# Editing a minibinder against a Flavobacterium DUF4488 domain-containing protein

The target is a DUF4488 domain-containing protein from Flavobacterium.

Target sequence: MNFTKNIFIGILFLYITTMSSQTTTSYLETNIQQHIVNKYWSNEAGTTGKVVLYFGQNQLSTYINQKKFGSGNYYFTNISCNDSSSIFDNSKIGNSSSGNYIKTDRYCYLIEISTNLQQIRMKKSYDNKWQTFYLLNNPNLPN

Starting binder, 78 residues: MSEEAKILLEFLEKYAEEYKPKKVDPFEVVMKIKSKEQSKLLVKNVEIVQEEAKKDPKVEEKEDLYINTIFYIVYILN

The two are predicted to dock like this:
């Protein structure tokens, strides 16, 4: 068996494995944005957690201990972002594309929503761990 | 003021003066944290600054600087 055949077989196994890990049960359709925007998302299920995110129309706001710490510009996009060198496009603020990525100043995150629309999860494209946030209904949080 | 709070605020003021940390997006910092222990430490240090700012107008005046400095340090370490 020659060297080139062994390399080809090994590459095919890696490809099949990575494709298997890419099959998800999340909603990856064009309409996830409407279920996420204008809502609060807690790091703790069933309560206002110590970290809460609010996806506004133009800005993603972060609350720590129920106080707003700040906001950053962001947008949804269908363009995969593979690293922190992706350039933030100011013209897309408030003009999101349909897609399952969000772009912030320095990073791009894959974002998925559960079938019951009660939780989202996010990670950078190259990370192996998701961070999950849970829908808050009618939180008493300051503007 | 507790000794813990005194040490933290003195460190943050000296760090901010020397390094002039740039403003960071708190969402991006939260997403860089890999463990619950790191998250608890971030939240604890922020709480200390927030509580001291309620007590002391001089701390309140610099509250945003101290909190951004905490976020910046977490950002560069992760």

All the structures and binding effects described here are computed predictions, and none has been measured.

## Around the target's Phe69

The first mutant pairs Pro26Tyr, in helix 2, with Tyr75Gln, in helix 4, and the target is predicted to find it a looser partner than the starting binder. Tyr26 keeps the proline's contacts with the target's Thr62 and Gly70 and adds Phe69. Gln75 still hydrogen-bonds to the target's Arg106, but loses the ring's packing on Arg106 and Tyr107 and its hydrogen bond to Tyr107. The binder also shifts, breaking hydrogen bonds from its Met31 and Lys32. Either edit could be responsible, and neither is kept.

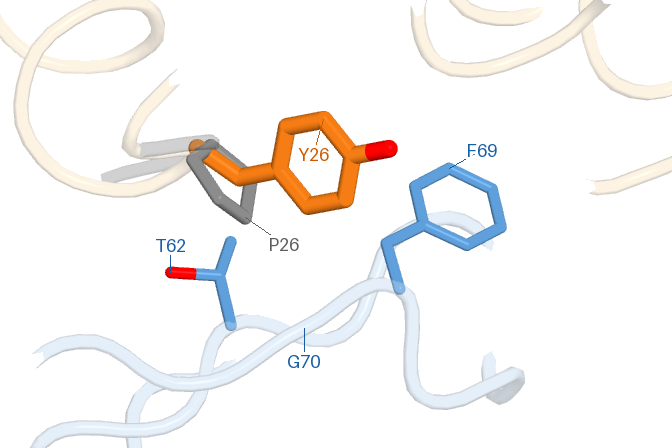
Pro26Tyr by the target's Thr62, Phe69 and Gly70, with the old binder laid onto the new pose; in close-ups the old side chain is gray, the new one orange and the target's residues blue. These views use one predicted model apiece and draw its polar contacts as dashes; the description keeps to bonds found in a majority of the models.

After Ile67Val, in helix 4, the predicted affinity is higher. Both side chains rest on the target's Phe69, so the contact survives the loss of a methylene. Elsewhere, the binder's Val30 gains a backbone hydrogen bond to the target's Gln131, while Met31 loses touch with Phe133. Perhaps the smaller residue lets the binder settle a little differently. This becomes the best design so far, and Val67 is carried forward.

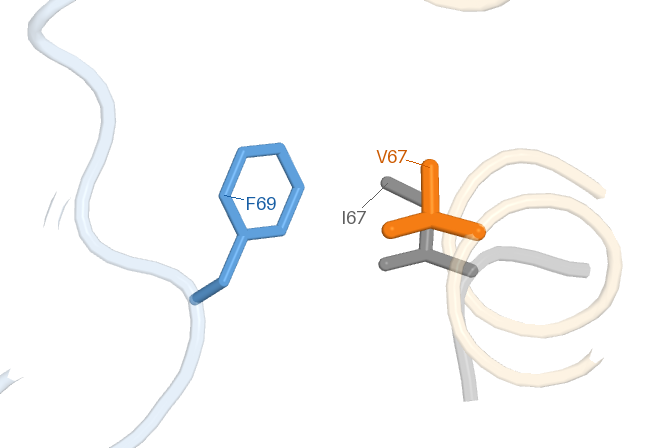
Ile67Val beside the target's Phe69.

## The hydrophobic patch and helix 3

With Glu37Phe, in helix 3, predicted affinity is sharply reduced, and the binder can no longer be placed reliably on the target. Glu37 makes no lasting contact with the target, so the contacts do not explain the loss. The edit is dropped.

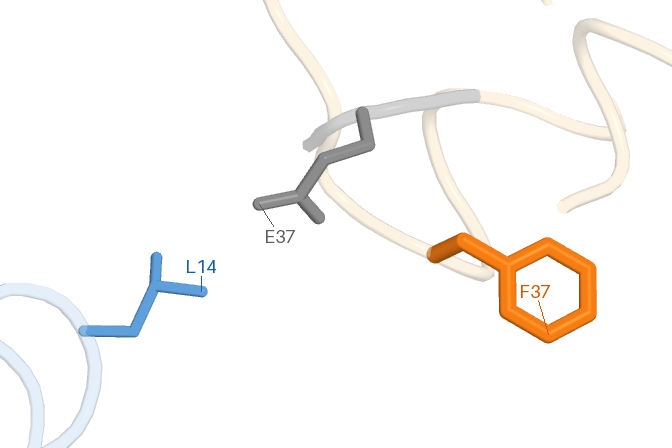
Glu37Phe near the target's Leu14, with the mutant laid onto the earlier design's pose.

For predicted binding, Phe27Met is highly detrimental, leaving no trustworthy model of the complex. Phe27, in helix 2, lies against the target's Leu53, Leu60, Ile102, Thr104, Tyr109 and Met122, and makes a backbone hydrogen bond to Thr62. Methionine is hydrophobic too, but it is narrower and more flexible, so I infer that this patch needs the particular shape of the phenyl ring. Phe27 stays.

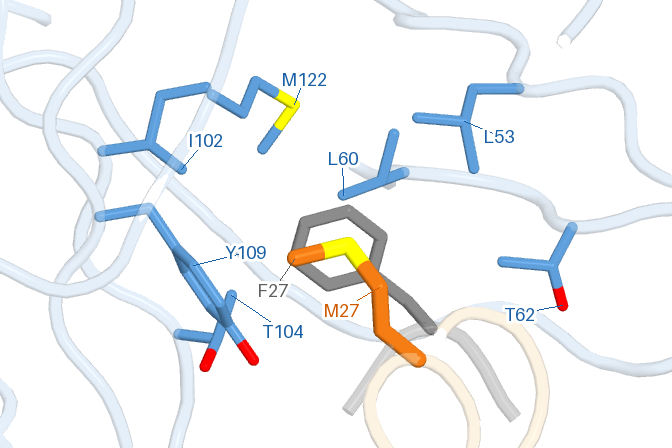
Phe27Met among the target's Leu53, Leu60, Thr62, Ile102, Thr104, Tyr109 and Met122.

If Pro26Gln and Val30Ser are tested together, the mutant is expected to come out far behind the best design so far. Its position on the target is uncertain. In the parent, Pro26 sits against the target's Thr62, Phe69 and Gly70, and Val30 against Val51. Both edits put polar groups on the nonpolar face of helix 2, where shedding water is probably costly, though their effects cannot be separated. Both are discarded.

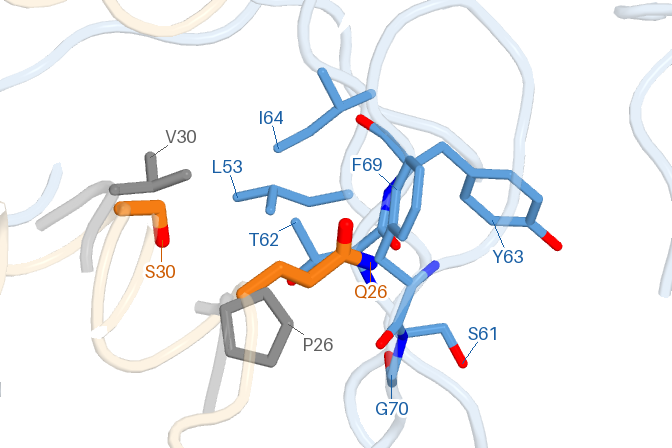
Pro26Gln and Val30Ser near the target's Leu53, Thr62, Ile64, Phe69 and Gly70, with the mutant laid onto the earlier design's pose.

The model says Ser39Asn leaves the strength of the interface about as it is. Ser39, in helix 3, has no consistent partner on the target, and the longer asparagine only grazes the target's Asn43 and Val51. One small polar residue seems as good as the other at this edge, and the serine is retained.

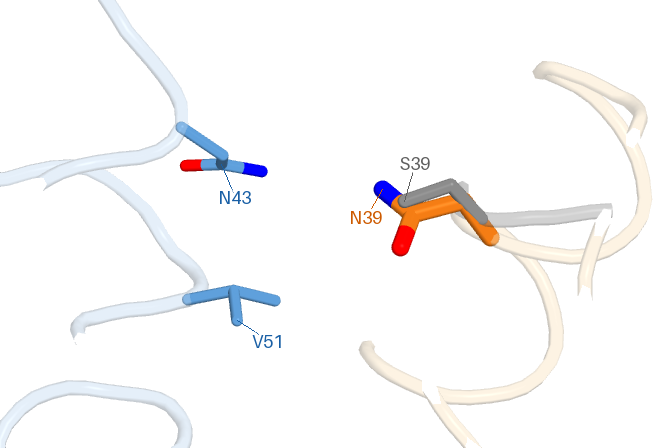
Ser39Asn beside the target's Asn43 and Val51.

If Val46Glu is engineered into this binder, the target is expected to find it a much looser partner. Val46 projects from helix 3 onto the target's Ile64 and Phe69, and with glutamate there no convincing complex emerges. Neither of those side chains can compensate a charge, so the likely problem is a carboxylate pressed against a greasy surface. Val46 stays.

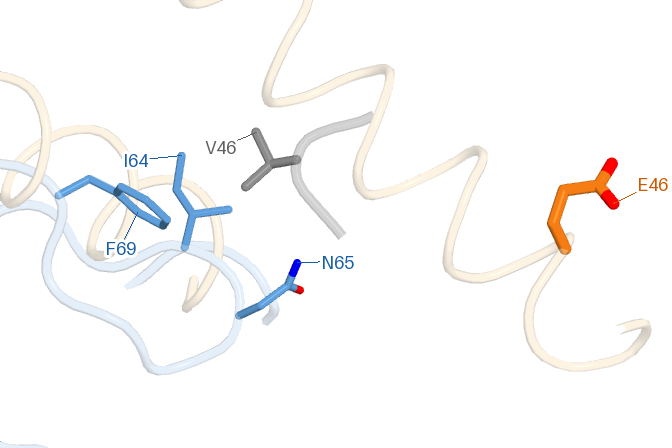
Val46Glu by the target's Ile64, Asn65 and Phe69, with the mutant laid onto the earlier design's pose.

After Leu42Val, also in helix 3, the computed affinity is much lower. Leu42 only brushes the target's Ile64, and valine makes no persistent contact. The binder's Glu28 even gains a salt bridge to the target's Arg106, so the contacts hardly account for so large a drop. Valine is shorter and less comfortable in a helix, and may disturb the binder's own packing. The edit is not kept.

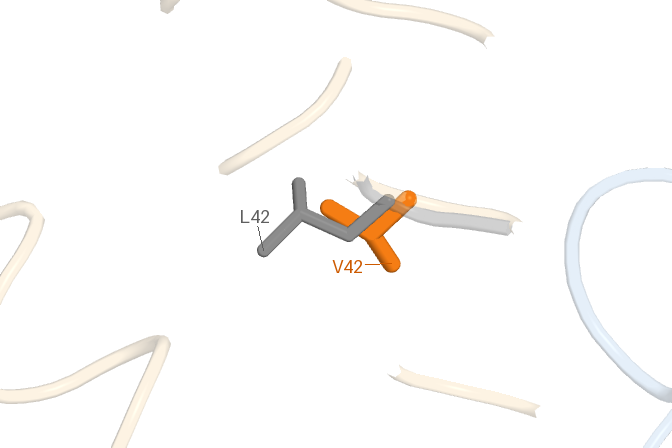
Leu42Val, with the old binder laid onto the new pose and no target residue close enough to be drawn.

## Helix 2 and the target's Thr104 loop

Predicted affinity after Glu28Ile is greatly reduced, and the binder finds no well-defined place to sit. Glu28 reaches from helix 2 to a target loop, where it hydrogen-bonds to Thr104 and the backbone of Arg106 and lies against Tyr107. An isoleucine side chain cannot make those bonds, which presumably leaves the loop's polar groups without a partner. Glu28 stays.

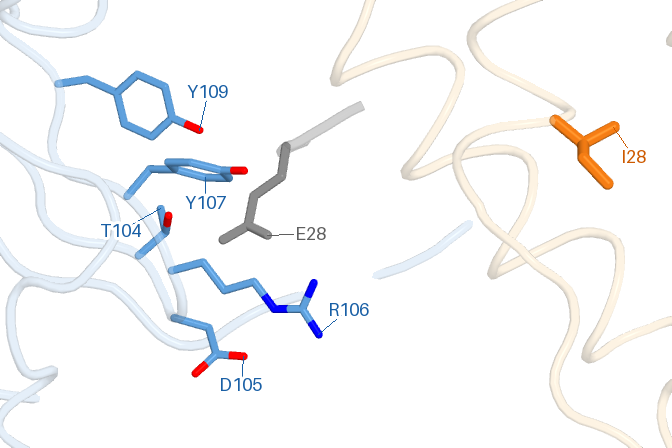
Glu28Ile by the target's Thr104, Asp105, Arg106, Tyr107 and Tyr109, with the mutant laid onto the earlier design's pose.

The combination of Phe27Tyr and Glu28Leu is predicted to be very detrimental to binding, and again gives no dependable complex. Tyrosine brings a hydroxyl to the largely nonpolar patch around the target's Leu53, Leu60 and Met122. Leucine, like isoleucine, removes the carboxylate that bonds to the Thr104 loop. That loss might be enough by itself, so this mutant cannot tell us whether Tyr27 alone is tolerated. Neither edit goes forward.

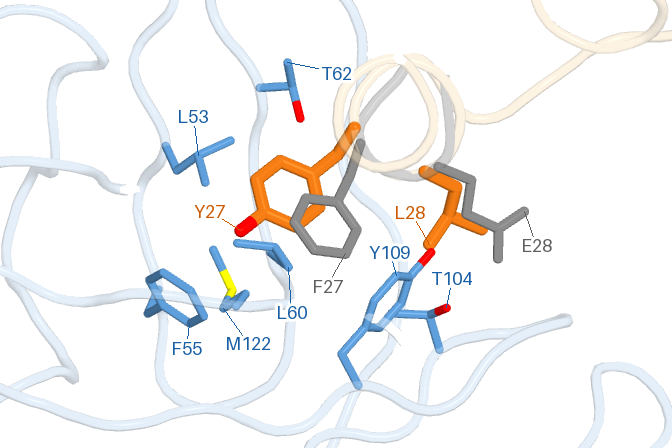
Phe27Tyr and Glu28Leu near the target's Leu53, Leu60, Thr62, Thr104, Tyr109 and Met122, with the mutant laid onto the earlier design's pose.

Phe27Met together with Ser39Asp, if tested, should by prediction finish well behind the best design so far. Here the binder docks in a shifted position. Met27 reaches the target's Leu53, Leu60, Tyr109 and Met122, but loses Ile102, Thr104 and the backbone bond to Thr62, while Asp39 just skims the target's Lys50. The binder's Glu28 loses its hydrogen bonds to the loop, and Met31 its bond to Gln131. Some new packing appears elsewhere, evidently too little to compensate. Since Phe27Met alone does similar harm, it is the likelier cause, and both edits are dropped.

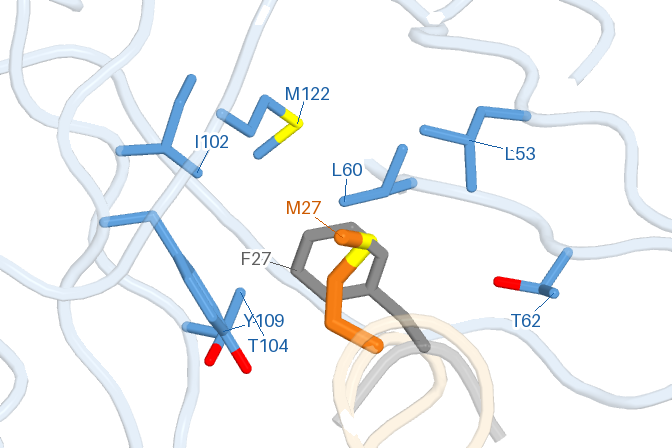
Phe27Met with the target's Leu53, Leu60, Thr62, Ile102, Thr104, Tyr109 and Met122.

## The flanks of the interface

In the model, Phe71Met leaves binding roughly intact. Phe71, in helix 4, covers the target's Ile64 and Phe69, whereas methionine keeps only Ile64. Meanwhile the binder's Lys32 gains packing against the target's Tyr107, and Ile33 loses a backbone bond to Gln131. The same swap that is so costly at position 27 passes here, suggesting that this site is less particular about shape. With nothing gained, Phe71 is retained.

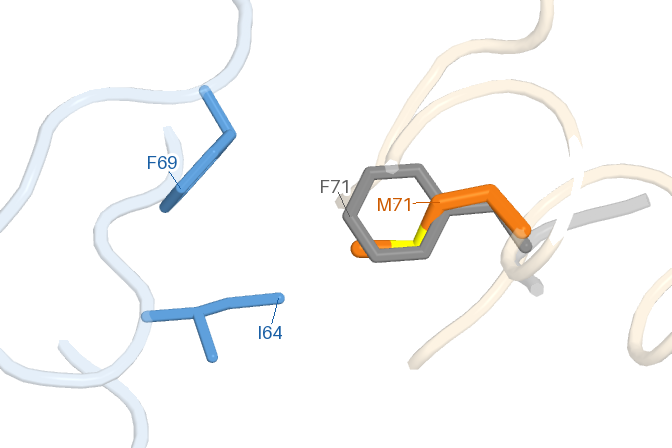
Phe71Met beside the target's Ile64 and Phe69.

With Glu37Ile built in, the target is predicted to find the binder a far looser partner, and no binding mode stands out. As before, Glu37 has no regular target contact to lose. Both hydrophobic replacements fare badly, so the glutamate may matter for the binder's own structure or surface polarity, but that is conjecture. It stays.

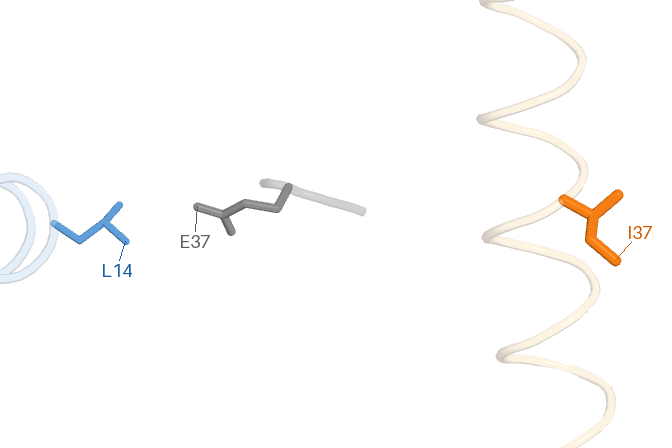
Glu37Ile near the target's Leu14, with the mutant laid onto the earlier design's pose.

After Ile33Val, in the loop following helix 2, the expected affinity is about the same. Ile33 makes a backbone hydrogen bond to the target's Gln131, which fades to a glancing contact with valine. That bond also disappears in the Phe71Met mutant at no evident cost, so it seems dispensable. The edit is not adopted.

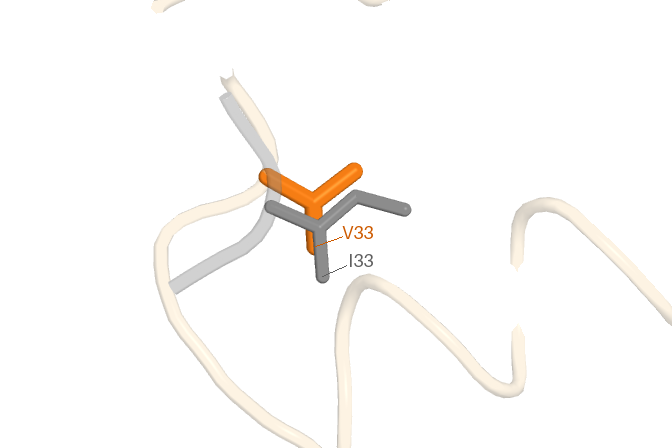
Ile33Val, with no target residue close enough to be drawn.

Computed affinity after Asn45Ala is essentially unchanged. Neither side chain engages the target in any sustained way from this point on helix 3. Alanine generally suits a helix better than asparagine, but no benefit shows here, and the best design so far keeps Asn45.

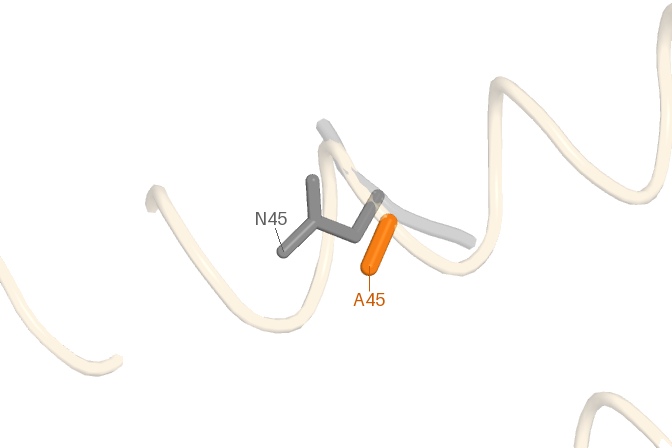
Asn45Ala, with no target residue within drawing distance.

## Facing the target's Gln131 and Asn65

For modelled binding, Met31Gln combined with Gln50Tyr is severely detrimental, and the binder's placement becomes unreliable. Met31, in helix 2, nestles against the target's Tyr109, Met122 and Gln131, with a backbone bond to Gln131. The binder's Gln50, in helix 3, hydrogen-bonds to the target's Asn65 and leans on Phe69. One edit makes a hydrophobic contact polar, and the other replaces a slim amide with a bulky ring. Either could do the damage, and neither is kept.

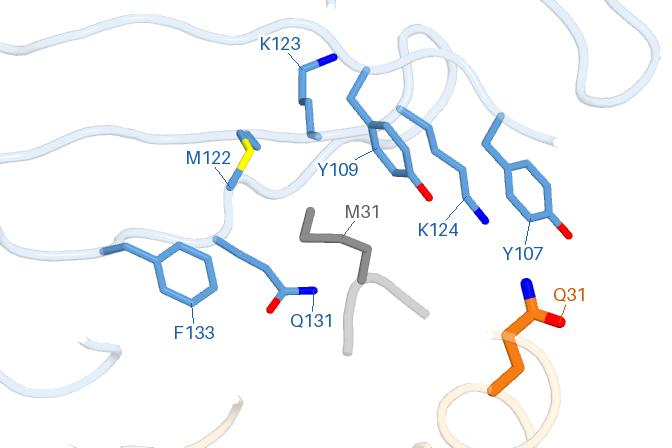
Met31Gln by the target's Tyr107, Tyr109, Met122, Gln131 and Phe133, with the mutant laid onto the earlier design's pose.

If Val30Ile is tested, it is predicted to come out ahead of the best design so far. Isoleucine keeps both the packing on the target's Val51 and the backbone bond to Gln131. With no new partner to explain the gain, my reading is that the extra carbon fills the existing space more snugly. That fits the poor result with serine here, although serine came with a second edit. Ile30 joins Val67 in the new best design so far.

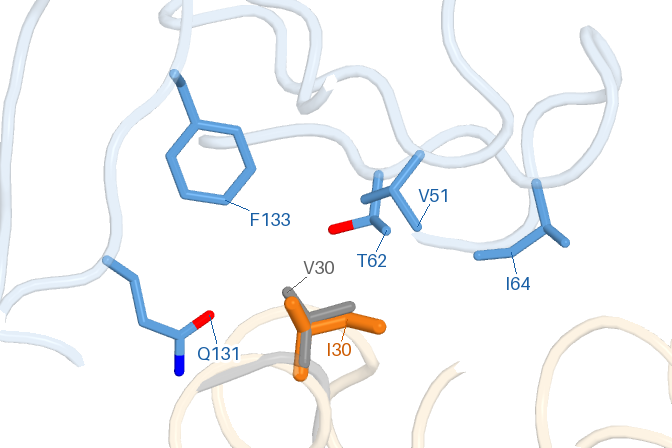
Val30Ile among the target's Val51, Thr62, Ile64, Gln131 and Phe133.

The model says Glu47Lys greatly weakens the interface. Glu47, in helix 3, forms a salt bridge with the target's Lys50 and lies against Asn65. Lysine gives up the bridge and scarcely reaches Asn65. The binder shifts, its Val46 and Gln50 come away from the target's Phe69, and its Lys32 loses a hydrogen bond to Tyr107. The charge reversal plausibly contributes in this setting, as may the lost packing. The edit is set aside.

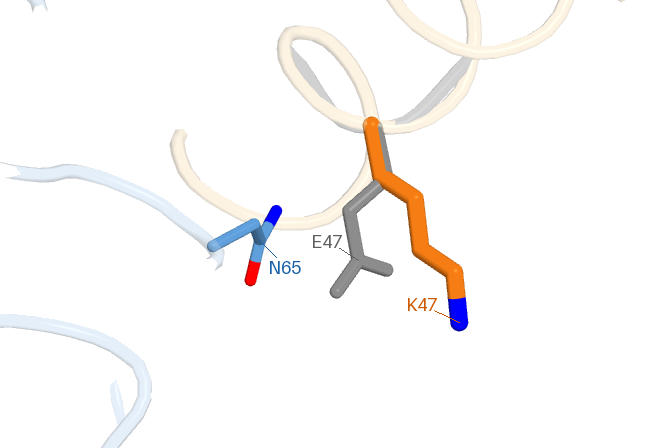
Glu47Lys beside the target's Asn65, with the old binder laid onto the new pose.

If Lys22Pro and Glu47Lys are engineered in together, the target is predicted to find the binder a tighter partner. Position 22, in the loop before helix 2, has no stable target contact as either residue. Lys47 still lacks the salt bridge, but now rests against the target's Asn65. The binder shifts again, Val46 and Gln50 leave the target's Phe69, and Tyr75 loses its hydrogen bond to Arg106, so the contacts do not explain the gain.

Only Pro22 distinguishes this mutant from the previous one, so it makes the difference when Lys47 is present, perhaps by stiffening the approach to helix 2. Proline is never tried alone, so we cannot say whether Lys47 helps, only that the salt bridge is not essential. Both edits are kept.

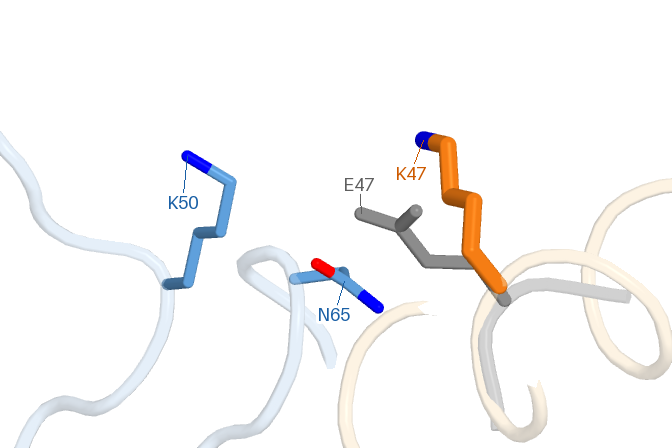
Glu47Lys with the target's Lys50 and Asn65.

## The complex as a whole

That mutant is the best design overall, carrying Lys22Pro, Val30Ile, Glu47Lys and Ile67Val. Its interface is modelled with confidence, and it is predicted to bind far better than the starting binder.

Final binder: MSEEAKILLEFLEKYAEEYKPPKVDPFEVIMKIKSKEQSKLLVKNVKIVQEEAKKDPKVEEKEDLYVNTIFYIVYILN

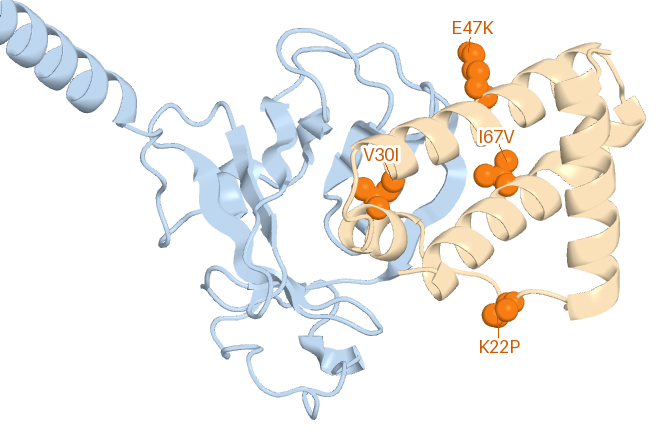
The whole final complex, with the target pale blue, the binder pale orange and the side chains that differ from the start as orange spheres.

## What this target wants from a binder

The predictions favor a binder anchored through helix 2. They call for phenylalanine at position 27, on the target's patch of Leu53, Leu60, Ile102, Tyr109 and Met122, and glutamate at 28 to hydrogen-bond with the Thr104 loop. At 30 they prefer isoleucine to valine against the target's Val51. Pro26 and Met31 complete this face and look worth keeping, though they are only changed alongside other residues.

Helices 3 and 4 should present nonpolar side chains to the target's Ile64 and Phe69: valine at 46 and 67, and phenylalanine or methionine at 71. At the rim, the binder's Gln50 hydrogen-bonds to the target's Asn65, Tyr75 to Tyr107, and Glu63 pairs with the target's Lys67, though none of these is tested in isolation. Binder positions 33, 39 and 45 tolerate the modest single edits tried.

The predictions argue against methionine at 27, an aliphatic residue at 28, a carboxylate at 46, and lysine at 47 without proline at 22. They also disfavor hydrophobic residues at 37 and valine at 42, so a residue that makes little contact with the target is not necessarily free to change.